Side-chain changes in an antibody against coproheme decarboxylase

The target is coproheme decarboxylase from Actinomycetota.

Target sequence: MTIRGTYDLSGLRADADLMIWWHAETADQLQQAYSLFRRTKLGRALEPVWSNMALHRPAEFNRSHIPSLLADETPRAYVSVYPFVRSYDWYLLPDEDRRRMLADHGKMARGYPDVRANTVASFSLGDYEWILAFEADELHRIVDLMRHLRASEARIHVREEIPFFTGRRKDIAELIAGLA

Starting antibody Fv, with each chain numbered sequentially: VH: QVQLPESGPRLVKPSETLSLTCSVSGESENWIFQVFTWIRQHPGKGLEWIGNIDVIRDTDYSPSLKTRLTISIDTSKNQFYLRLNSATAADTAVYYCARPPDFNEEPPLSPYELGVWGQGTTVTVSS VL: DIVMTQSPLSLPVTPGEPASISCRSSQSLLDSDGNNYLDWYLQKPGQSPQLLIYLASNRASGVPDRFSGSGSGTYFTLKISRVEAEDVGVYYCMQSIQVPFTFGQGTKVEIK

Folding the sequences together gives this model.
């Protein structure tokens, strides 16, 4: 079980101050970690705002793709986490159309290699199809990428894409010391 | 697995401060769940819980020691400390540090499990 | 403070036979989450204590399945189905539901 980071959300969202991102080999380990955290003094003092579980599954058109969190990549200074749900007709489109739109989307992201992407499947595990986490050392790089991708044709096949949780990665003791 | 060596002076004079250091060797990626505990064992006797500290520096102290006791942590050095002021012969004991097991195999169900123990250090309070 | 009382305090055993140690608490160790906050430790001669059982009935990693814990509320039992020579030492129960955490007096298990 690995804690990829603890993130300071203070002032970036009115309803949340702290976000924790962890991953493990099994869902049971994730559930046990959550339960353990809730029993600590810190966990007892916090109110849950948003909690989602997702799985890494081979991508439909790129089976060898590995998200940054599993690729032994160093966590970045900032993260932006959000859910994602496709349009109702997306999965009914011809494979060649979906493949083309995803390839064009990926091509548009080539200018942003410093923004590390994590896309994980959440179908039937909660209310969303996908959970995304973008990591970068400079926050504006995530903003610039997201603005750039708004011109992607694949964008018309998005039904839900909120809420966003964006935060600065900090040591947990430093983070807690900074909270009011 | 992370080892927990204890270090500090083995002989302390009465009225002086007993000071011990527990070092957490290696990095613990799951340290937000860690509660670090001091336990002692008087000669020929059972185990006595002294107190604990977590990563946000919240402490619990044994009421019998509370007025003399300070437990602290330095996360940058991966160390936590025991200070017991005004030592007496009654403080002669083997001192252990302990913590919950690592999550590398299975997550513990409680943050207060003492799954990893140091080797212990004997402190004698004597003139 | 919660007083933890172990019985027996001394338990001579014959290898291959079962053994049982009880632990009684002055207050219930059952929390509103459904767990009993009672752990068992073994201190072998010349060694640091080691965790055997946590939350009354769960074996710690690497602990042989001949060890089992049971009980709820104020009465708990550690059982060894077939004692081996390496099982000698002092067994302690500890409660972690309420500060200060407290240990039982210990049960010394030794070969007859």
């Amino acid at each position: 079980m690995t804690i990829r980071g603890t993130y300071d959300l203070s002032g970036l969202r009115a309803d949340a101050d702290l976000m924790i991102w962890w991953h493990a080999e099994t869902a049971d380990q994730l559930q046990q970690a959550y339960s353990l955290f809730r029993r600590t003094k810190l966990g007892r003092a916090l109110e849950p705002v948003w909690s989602n579980m997702a799985l890494h599954r081979p991508a439909e058109f790129n089976r060898s793709h590995i998200p940054s969190l599993l690729a032994d990549e160093t966590p970045r200074a900032y993260v932006s986490v959000y859910p994602f749900v496709r349009s109702y007709d997306w999965y009914l489109l011809p494979d060649e159309d979906r493949r083309r739109m995803l390839a064009d989307h990926g091509k548009m992201a080539r200018g942003y290699p410093d923004v590390r992407a994590n896309t994980v499947a959440s179908f039937s595990l909660g209310d969303y199809e996908w959970i995304l986490a973008f990591e970068a050392d400079e926050l504006h790089r995530i903003v610039d990428l997201m603005r750039h991708l708004r011109a992607s044709e694949a964008r018309i096949h998005v039904r839900e894409e909120i809420p966003f949780f964006t935060g600065r990665r900090k040591d947990i003791a430093e983070l807690i010391a900074g909270l009011a | 697995q992370v080892q927990l060596p204890e270090s500090g002076p083995r002989l302390v004079k009465p009225s002086e401060t007993l000071s011990l250091t527990c070092s957490v060797s290696g990095e613990s990626e799951n340290w937000i769940f860690q509660v670090f505990t001091w336990i002692r064992q008087h000669p020929g006797k059972g185990l006595e819980w002294i107190g604990n500290i977590d990563v946000i520096r919240d402490t619990d102290y044994s009421p019998s020691l509370k007025t003399r006791l300070t437990i602290s942590i330095d996360t940058s050095k991966n160390q936590f400390y025991l200070r017991l002021n005004s030592a007496t012969a009654a403080d002669t004991a083997v001192y252990y540090c302990a913590r919950p097991p690592d999550f590398n195999e299975e997550p513990p169900l409680s943050p207060y499990e003492l799954g990893v123990w140091g080797q212990g250090t004997t402190v004698t309070v004597s003139s | 403070d919660i007083v933890m009382t172990q019985s027996p305090l001394s338990l001579p055993v014959t290898p291959g036979e079962p053994a049982s140690i009880s632990c009684r608490s002055s207050q219930s160790l059952l929390d509103s989450d459904g767990n009993n906050y009672l752990d068992w430790y073994l201190q072998k001669p010349g060694q640091s204590p080691q965790l055997l059982i946590y939350l009354a009935s769960n074996r710690a990693s690497g602990v042989p399945d001949r060890f089992s814990g049971s009980g709820s509320g104020t009465y708990f039992t550690l059982k060894i189905s077939r004692v081996e020579a390496e099982d000698v030492g002092v067994y302690y129960c500890m409660q972690s539901i309420q500060v200060p955490f407290t240990f039982g007096q210990g049960t010394k298990v030794e070969i007859k």

All structures and outcomes below are computed predictions, and none has been measured in the laboratory.

The first step pairs heavy L109E with light D33V. Heavy L109 only grazes target L36 and R39, while light D33 forms a salt bridge with R39. The pair is expected to reduce affinity greatly, so the starting design remains the reference, the best design so far. The variant has no reliable binding pose. Valine cannot keep the salt bridge, which is a plausible cost, but this step does not separate the two changes.

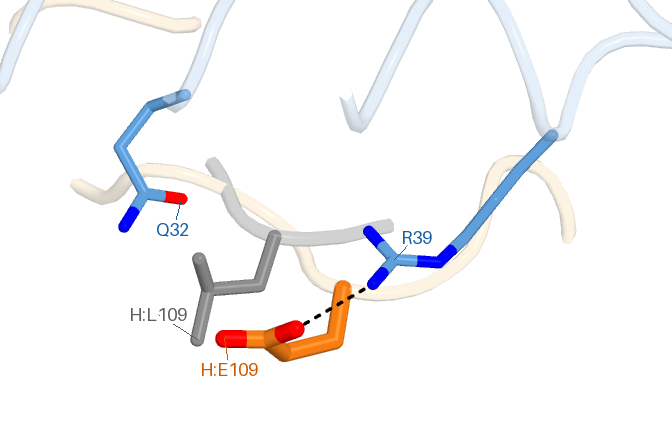
Heavy L109E beside target Q32 and R39, with the old side chain gray, the new one orange and target residues blue. Only one of the repeated predictions is pictured each time, with dashes for its possible hydrogen bonds; the discussion ignores those that don't recur across predictions.

Next comes heavy E29S/P111A. E29, in CDR-H1, brushes target I3, and P111, in CDR-H3, rests against target L36, R39 and T40. A large loss of affinity is expected, and the new contacts are uncertain. Alanine lacks the ring with which proline both packs and stiffens a loop, though the serine may share the blame.

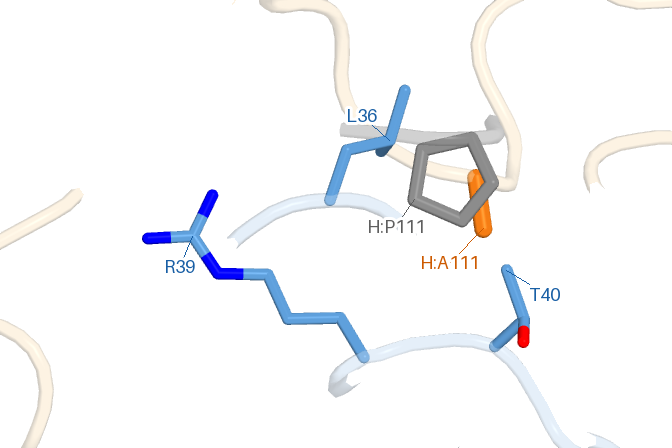
Heavy P111A with target L36, R39 and T40.

Heavy N104R replaces a CDR-H3 asparagine that just reaches target M1. This change is expected to reduce affinity. The variant cannot be placed with confidence, so contacts offer no explanation, but a long, charged side chain may fit poorly beside the start of the target chain.

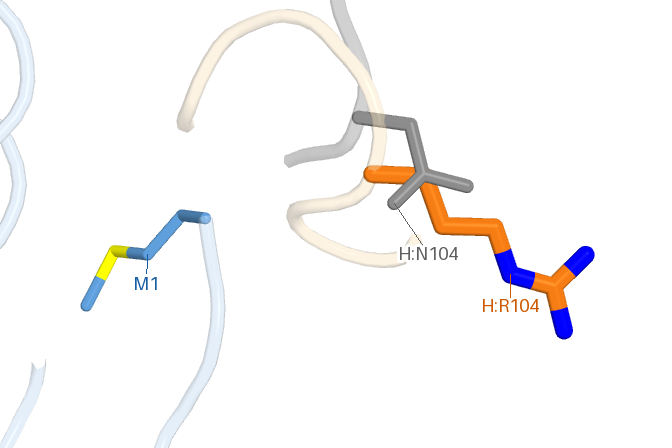
Heavy N104R next to target M1.

In heavy F103V/L109W, the original phenylalanine lies against target M1, A33 and L36, and the leucine skims target L36 and R39. Predicted affinity falls sharply, and no dependable pose emerges. Valine may be too short to cover the hydrophobic surface under the phenyl ring, or tryptophan may crowd the loop.

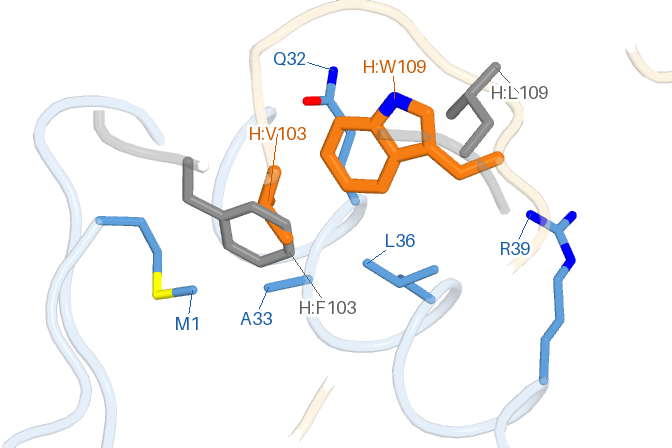
Heavy F103V/L109W among target M1, Q32, A33, L36 and R39.

Heavy N30I/N104W exchanges two asparagines in faint contact with the target, N30 with its I3 and N104 with its M1. Together they are expected to reduce affinity substantially, and the binding geometry is unresolved. Larger hydrophobic groups do not automatically improve a loose contact, and here either might disturb the shape of its loop.

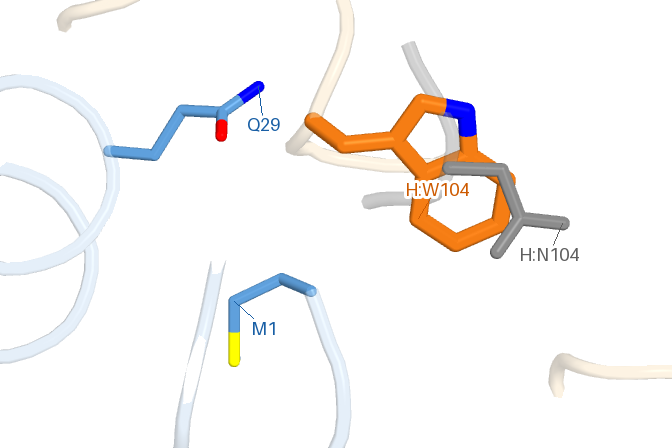
Heavy N104W, overlaid on the reference pose, near target M1 and Q29.

The next step combines heavy Y112I with light D33N. The tyrosine lightly touches target K41, and the aspartate pairs with target R39. Affinity is expected to drop steeply, with no trustworthy pose to inspect. Asparagine keeps roughly the shape of aspartate without its charge, so weaker attraction to R39 is one possible cause, and loss of the tyrosine ring is another.

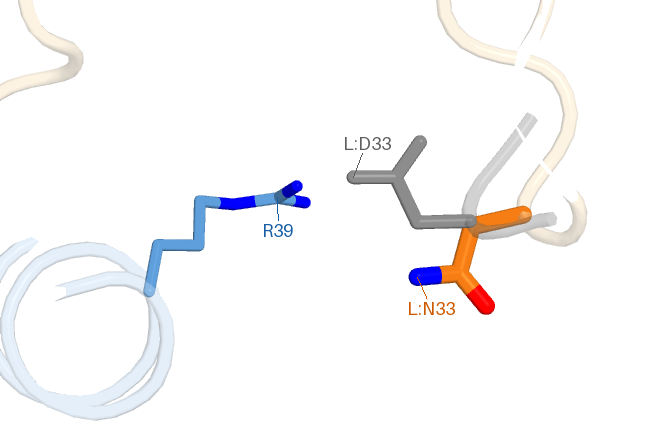
Light D33N, overlaid on the reference pose, with target R39.

Heavy P111R alters only the proline that sits against target L36, R39 and T40. It is expected to reduce affinity. Where the arginine settles is unclear, but it probably brings bulk and positive charge close to target R39 while removing proline's restraint on the backbone.

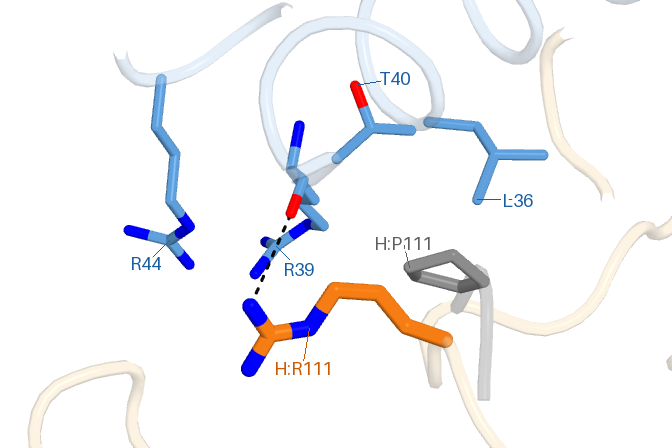
Heavy P111R with target L36, R39, T40 and R44.

Heavy P107H changes another CDR-H3 proline, which leans on target Q32. Predicted affinity is essentially unchanged, and the reference stays. Histidine lies against Q32 as proline did, which suggests that this position can accept a different ring without gaining from it.

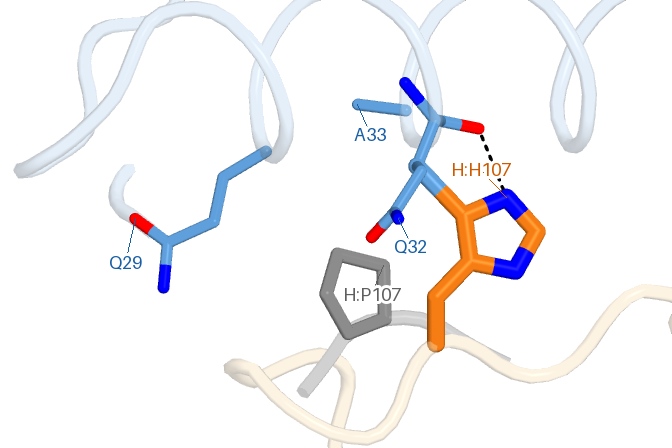
Heavy P107H near target Q29, Q32 and A33.

Heavy L109E now appears alone, replacing the leucine at the edge of target L36 and R39. It is expected to leave affinity about where it was and is not kept. E109 makes a backbone hydrogen bond to target R39, while heavy I32 loses its packing against target W22, perhaps an even trade. Since the glutamate is tolerated alone, the large loss in the first step more likely comes from light D33V, by itself or through the combination.

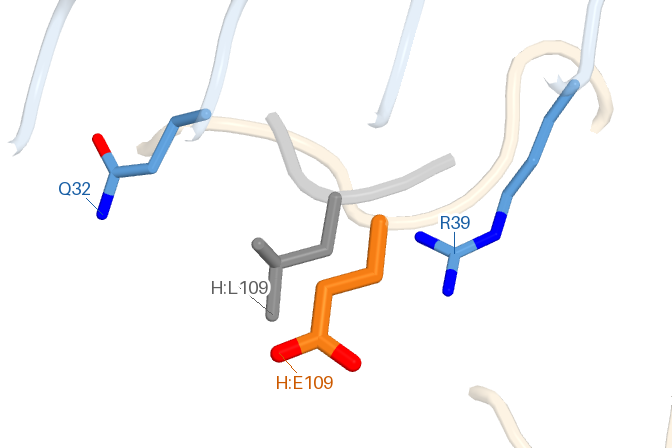
Heavy L109E with target Q32 and R39.

Heavy E29D/S110G shortens two side chains with marginal contacts, E29 to target I3 and S110 to target L36. The pair is expected to enhance affinity and becomes the reference. D29 grazes target T2 and I3, and G110 grazes target L36 and R39. Meanwhile heavy I32 loses its packing with target I20, and heavy P111 with target L36 and T40. These contacts do not explain the gain, and this step alone cannot assign it to either change.

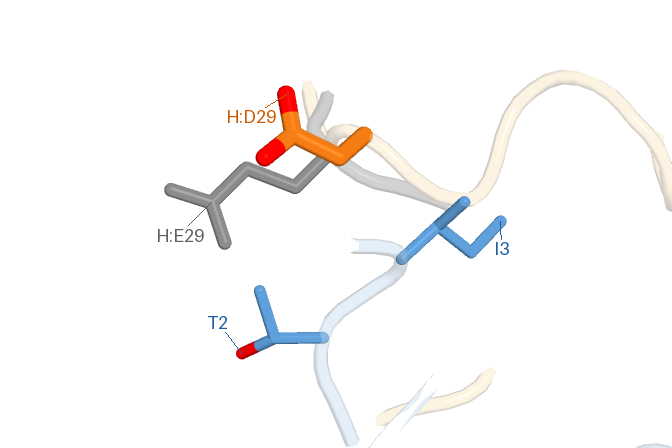
Heavy E29D beside target T2 and I3.

On this new reference, heavy N30H/P111H replaces an asparagine that now rests on target M1 and a proline that rests on target R39. Much weaker binding is predicted, and the changes are dropped. Neither histidine can be located reliably. The result fits a preference for proline at heavy position 111, although N30H could also contribute.

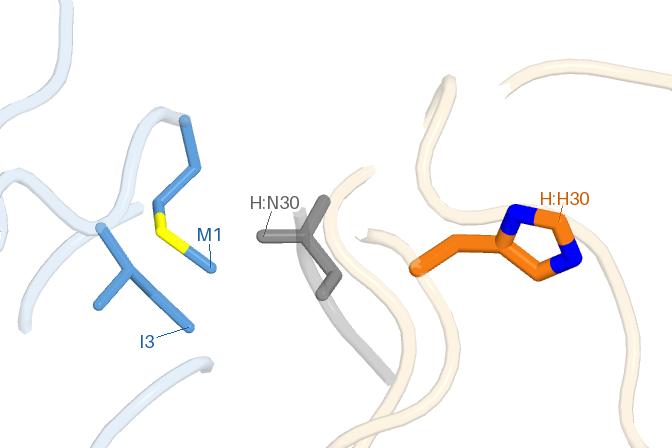
Heavy N30H, overlaid on the reference pose, near target M1 and I3.

Heavy P111D puts an acid in place of that same proline against target R39. It is expected to reduce affinity severely, and no credible pose supports a new salt bridge. Because arginine and aspartate each fare poorly here, the position probably depends on proline's shape and rigidity more than on charge.

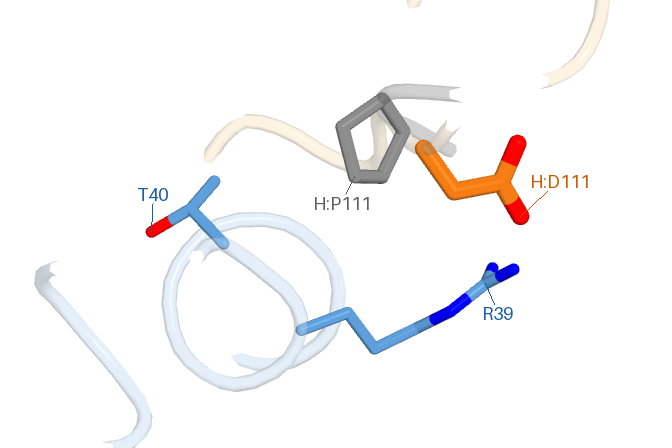
Heavy P111D, overlaid on the reference pose, with target R39 and T40.

Heavy G110S restores serine where glycine skims target L36 and R39. The reversal is expected to enhance affinity, giving a new reference. S110 itself only brushes L36, but heavy P107 gains packing with target Q32, heavy P111 with target T40, and light D33 gains a salt bridge to target R39. Serine, being less flexible than glycine, may steady CDR-H3 and its neighbors. Heavy E29D is now the only difference from the start, so it appears responsible for the earlier gain.

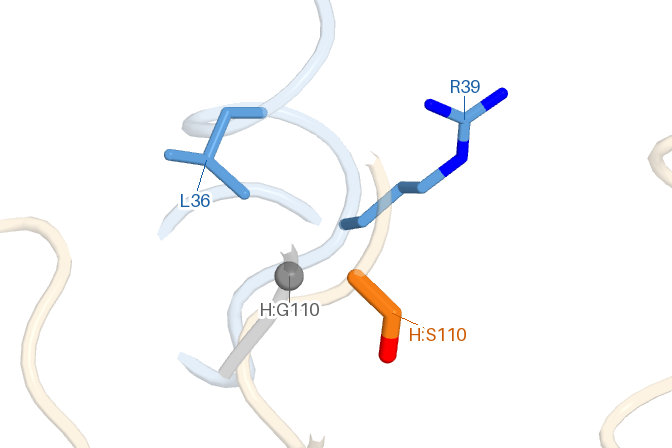
Heavy G110S with target L36 and R39.

Heavy F103H swaps the ring nestled against target M1, Q29, Q32, A33 and L36. A large reduction in affinity is expected, and the reference holds. The variant's contacts are undetermined, but histidine is smaller and more polar than phenylalanine. As the earlier variant containing valine also suggests, this site seems to need a large nonpolar side chain.

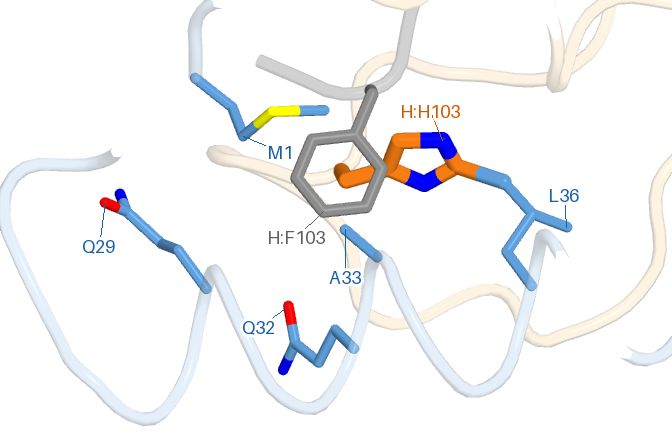
Heavy F103H among target M1, Q29, Q32, A33 and L36.

Heavy E113Q neutralizes a CDR-H3 glutamate that has no consistent contact with the target. The change is expected to enhance affinity and is kept. Glutamine makes no lasting contact either, although heavy I56 in CDR-H2 gains packing against target A173. The effect is presumably indirect, and the contacts do not show how it arises.

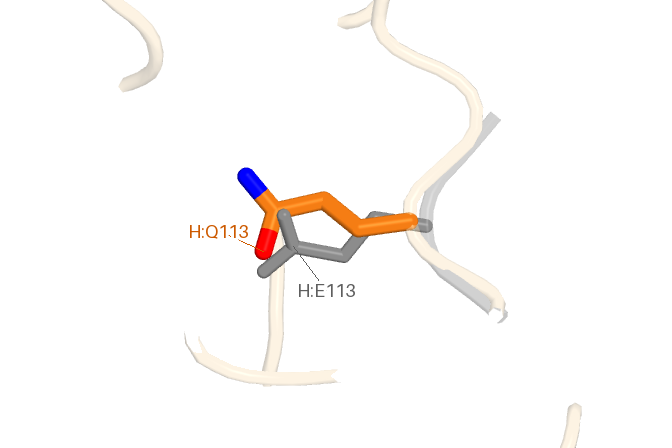
Heavy E113Q, with no target residue close enough to be drawn.

The best design overall carries heavy E29D/E113Q. Together these changes are expected to enhance affinity greatly over the start, though the modelled interface is only moderately confident.

Final sequence: VH: QVQLPESGPRLVKPSETLSLTCSVSGESDNWIFQVFTWIRQHPGKGLEWIGNIDVIRDTDYSPSLKTRLTISIDTSKNQFYLRLNSATAADTAVYYCARPPDFNEEPPLSPYQLGVWGQGTTVTVSS VL: DIVMTQSPLSLPVTPGEPASISCRSSQSLLDSDGNNYLDWYLQKPGQSPQLLIYLASNRASGVPDRFSGSGSGTYFTLKISRVEAEDVGVYYCMQSIQVPFTFGQGTKVEIK

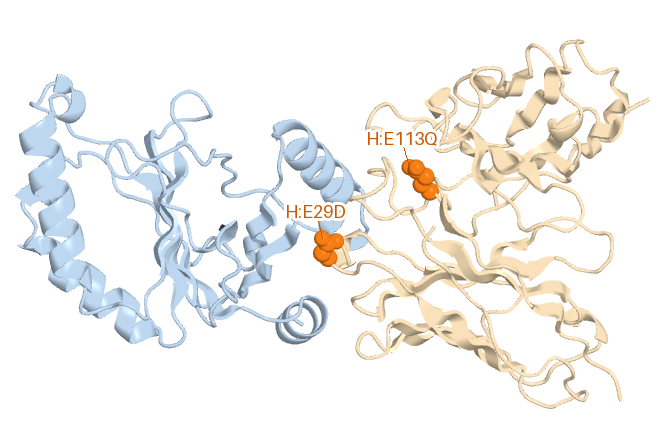
The whole final complex, with the target pale blue, the antibody pale orange and the heavy E29D/E113Q side chains as orange spheres.

For this target, the predictions favor a hydrophobic center with acidic residues alongside it. Heavy I32 and F33 cover a patch that includes target I3, W22 and F37, and heavy I56 meets target I172, A173 and I176, although these antibody positions were never varied. Heavy position 103 favors phenylalanine against target M1, A33 and L36, position 111 favors proline against target R39 and T40, and position 110 favors serine over glycine. Among the acids, heavy D58 and D60 pair with target K41, light D33 with target R39 and R44, and light D31 with R44, which also hydrogen-bonds to light Y37.

The predictions argue against making heavy F103 smaller or more polar, replacing heavy P111 or putting a bulky residue at heavy N104. They also discourage removing the charge of light D33, though that evidence comes only from paired changes. What they favor is leaving the main contact residues in place and making conservative changes at the margins, with aspartate at heavy position 29 and glutamine at heavy position 113.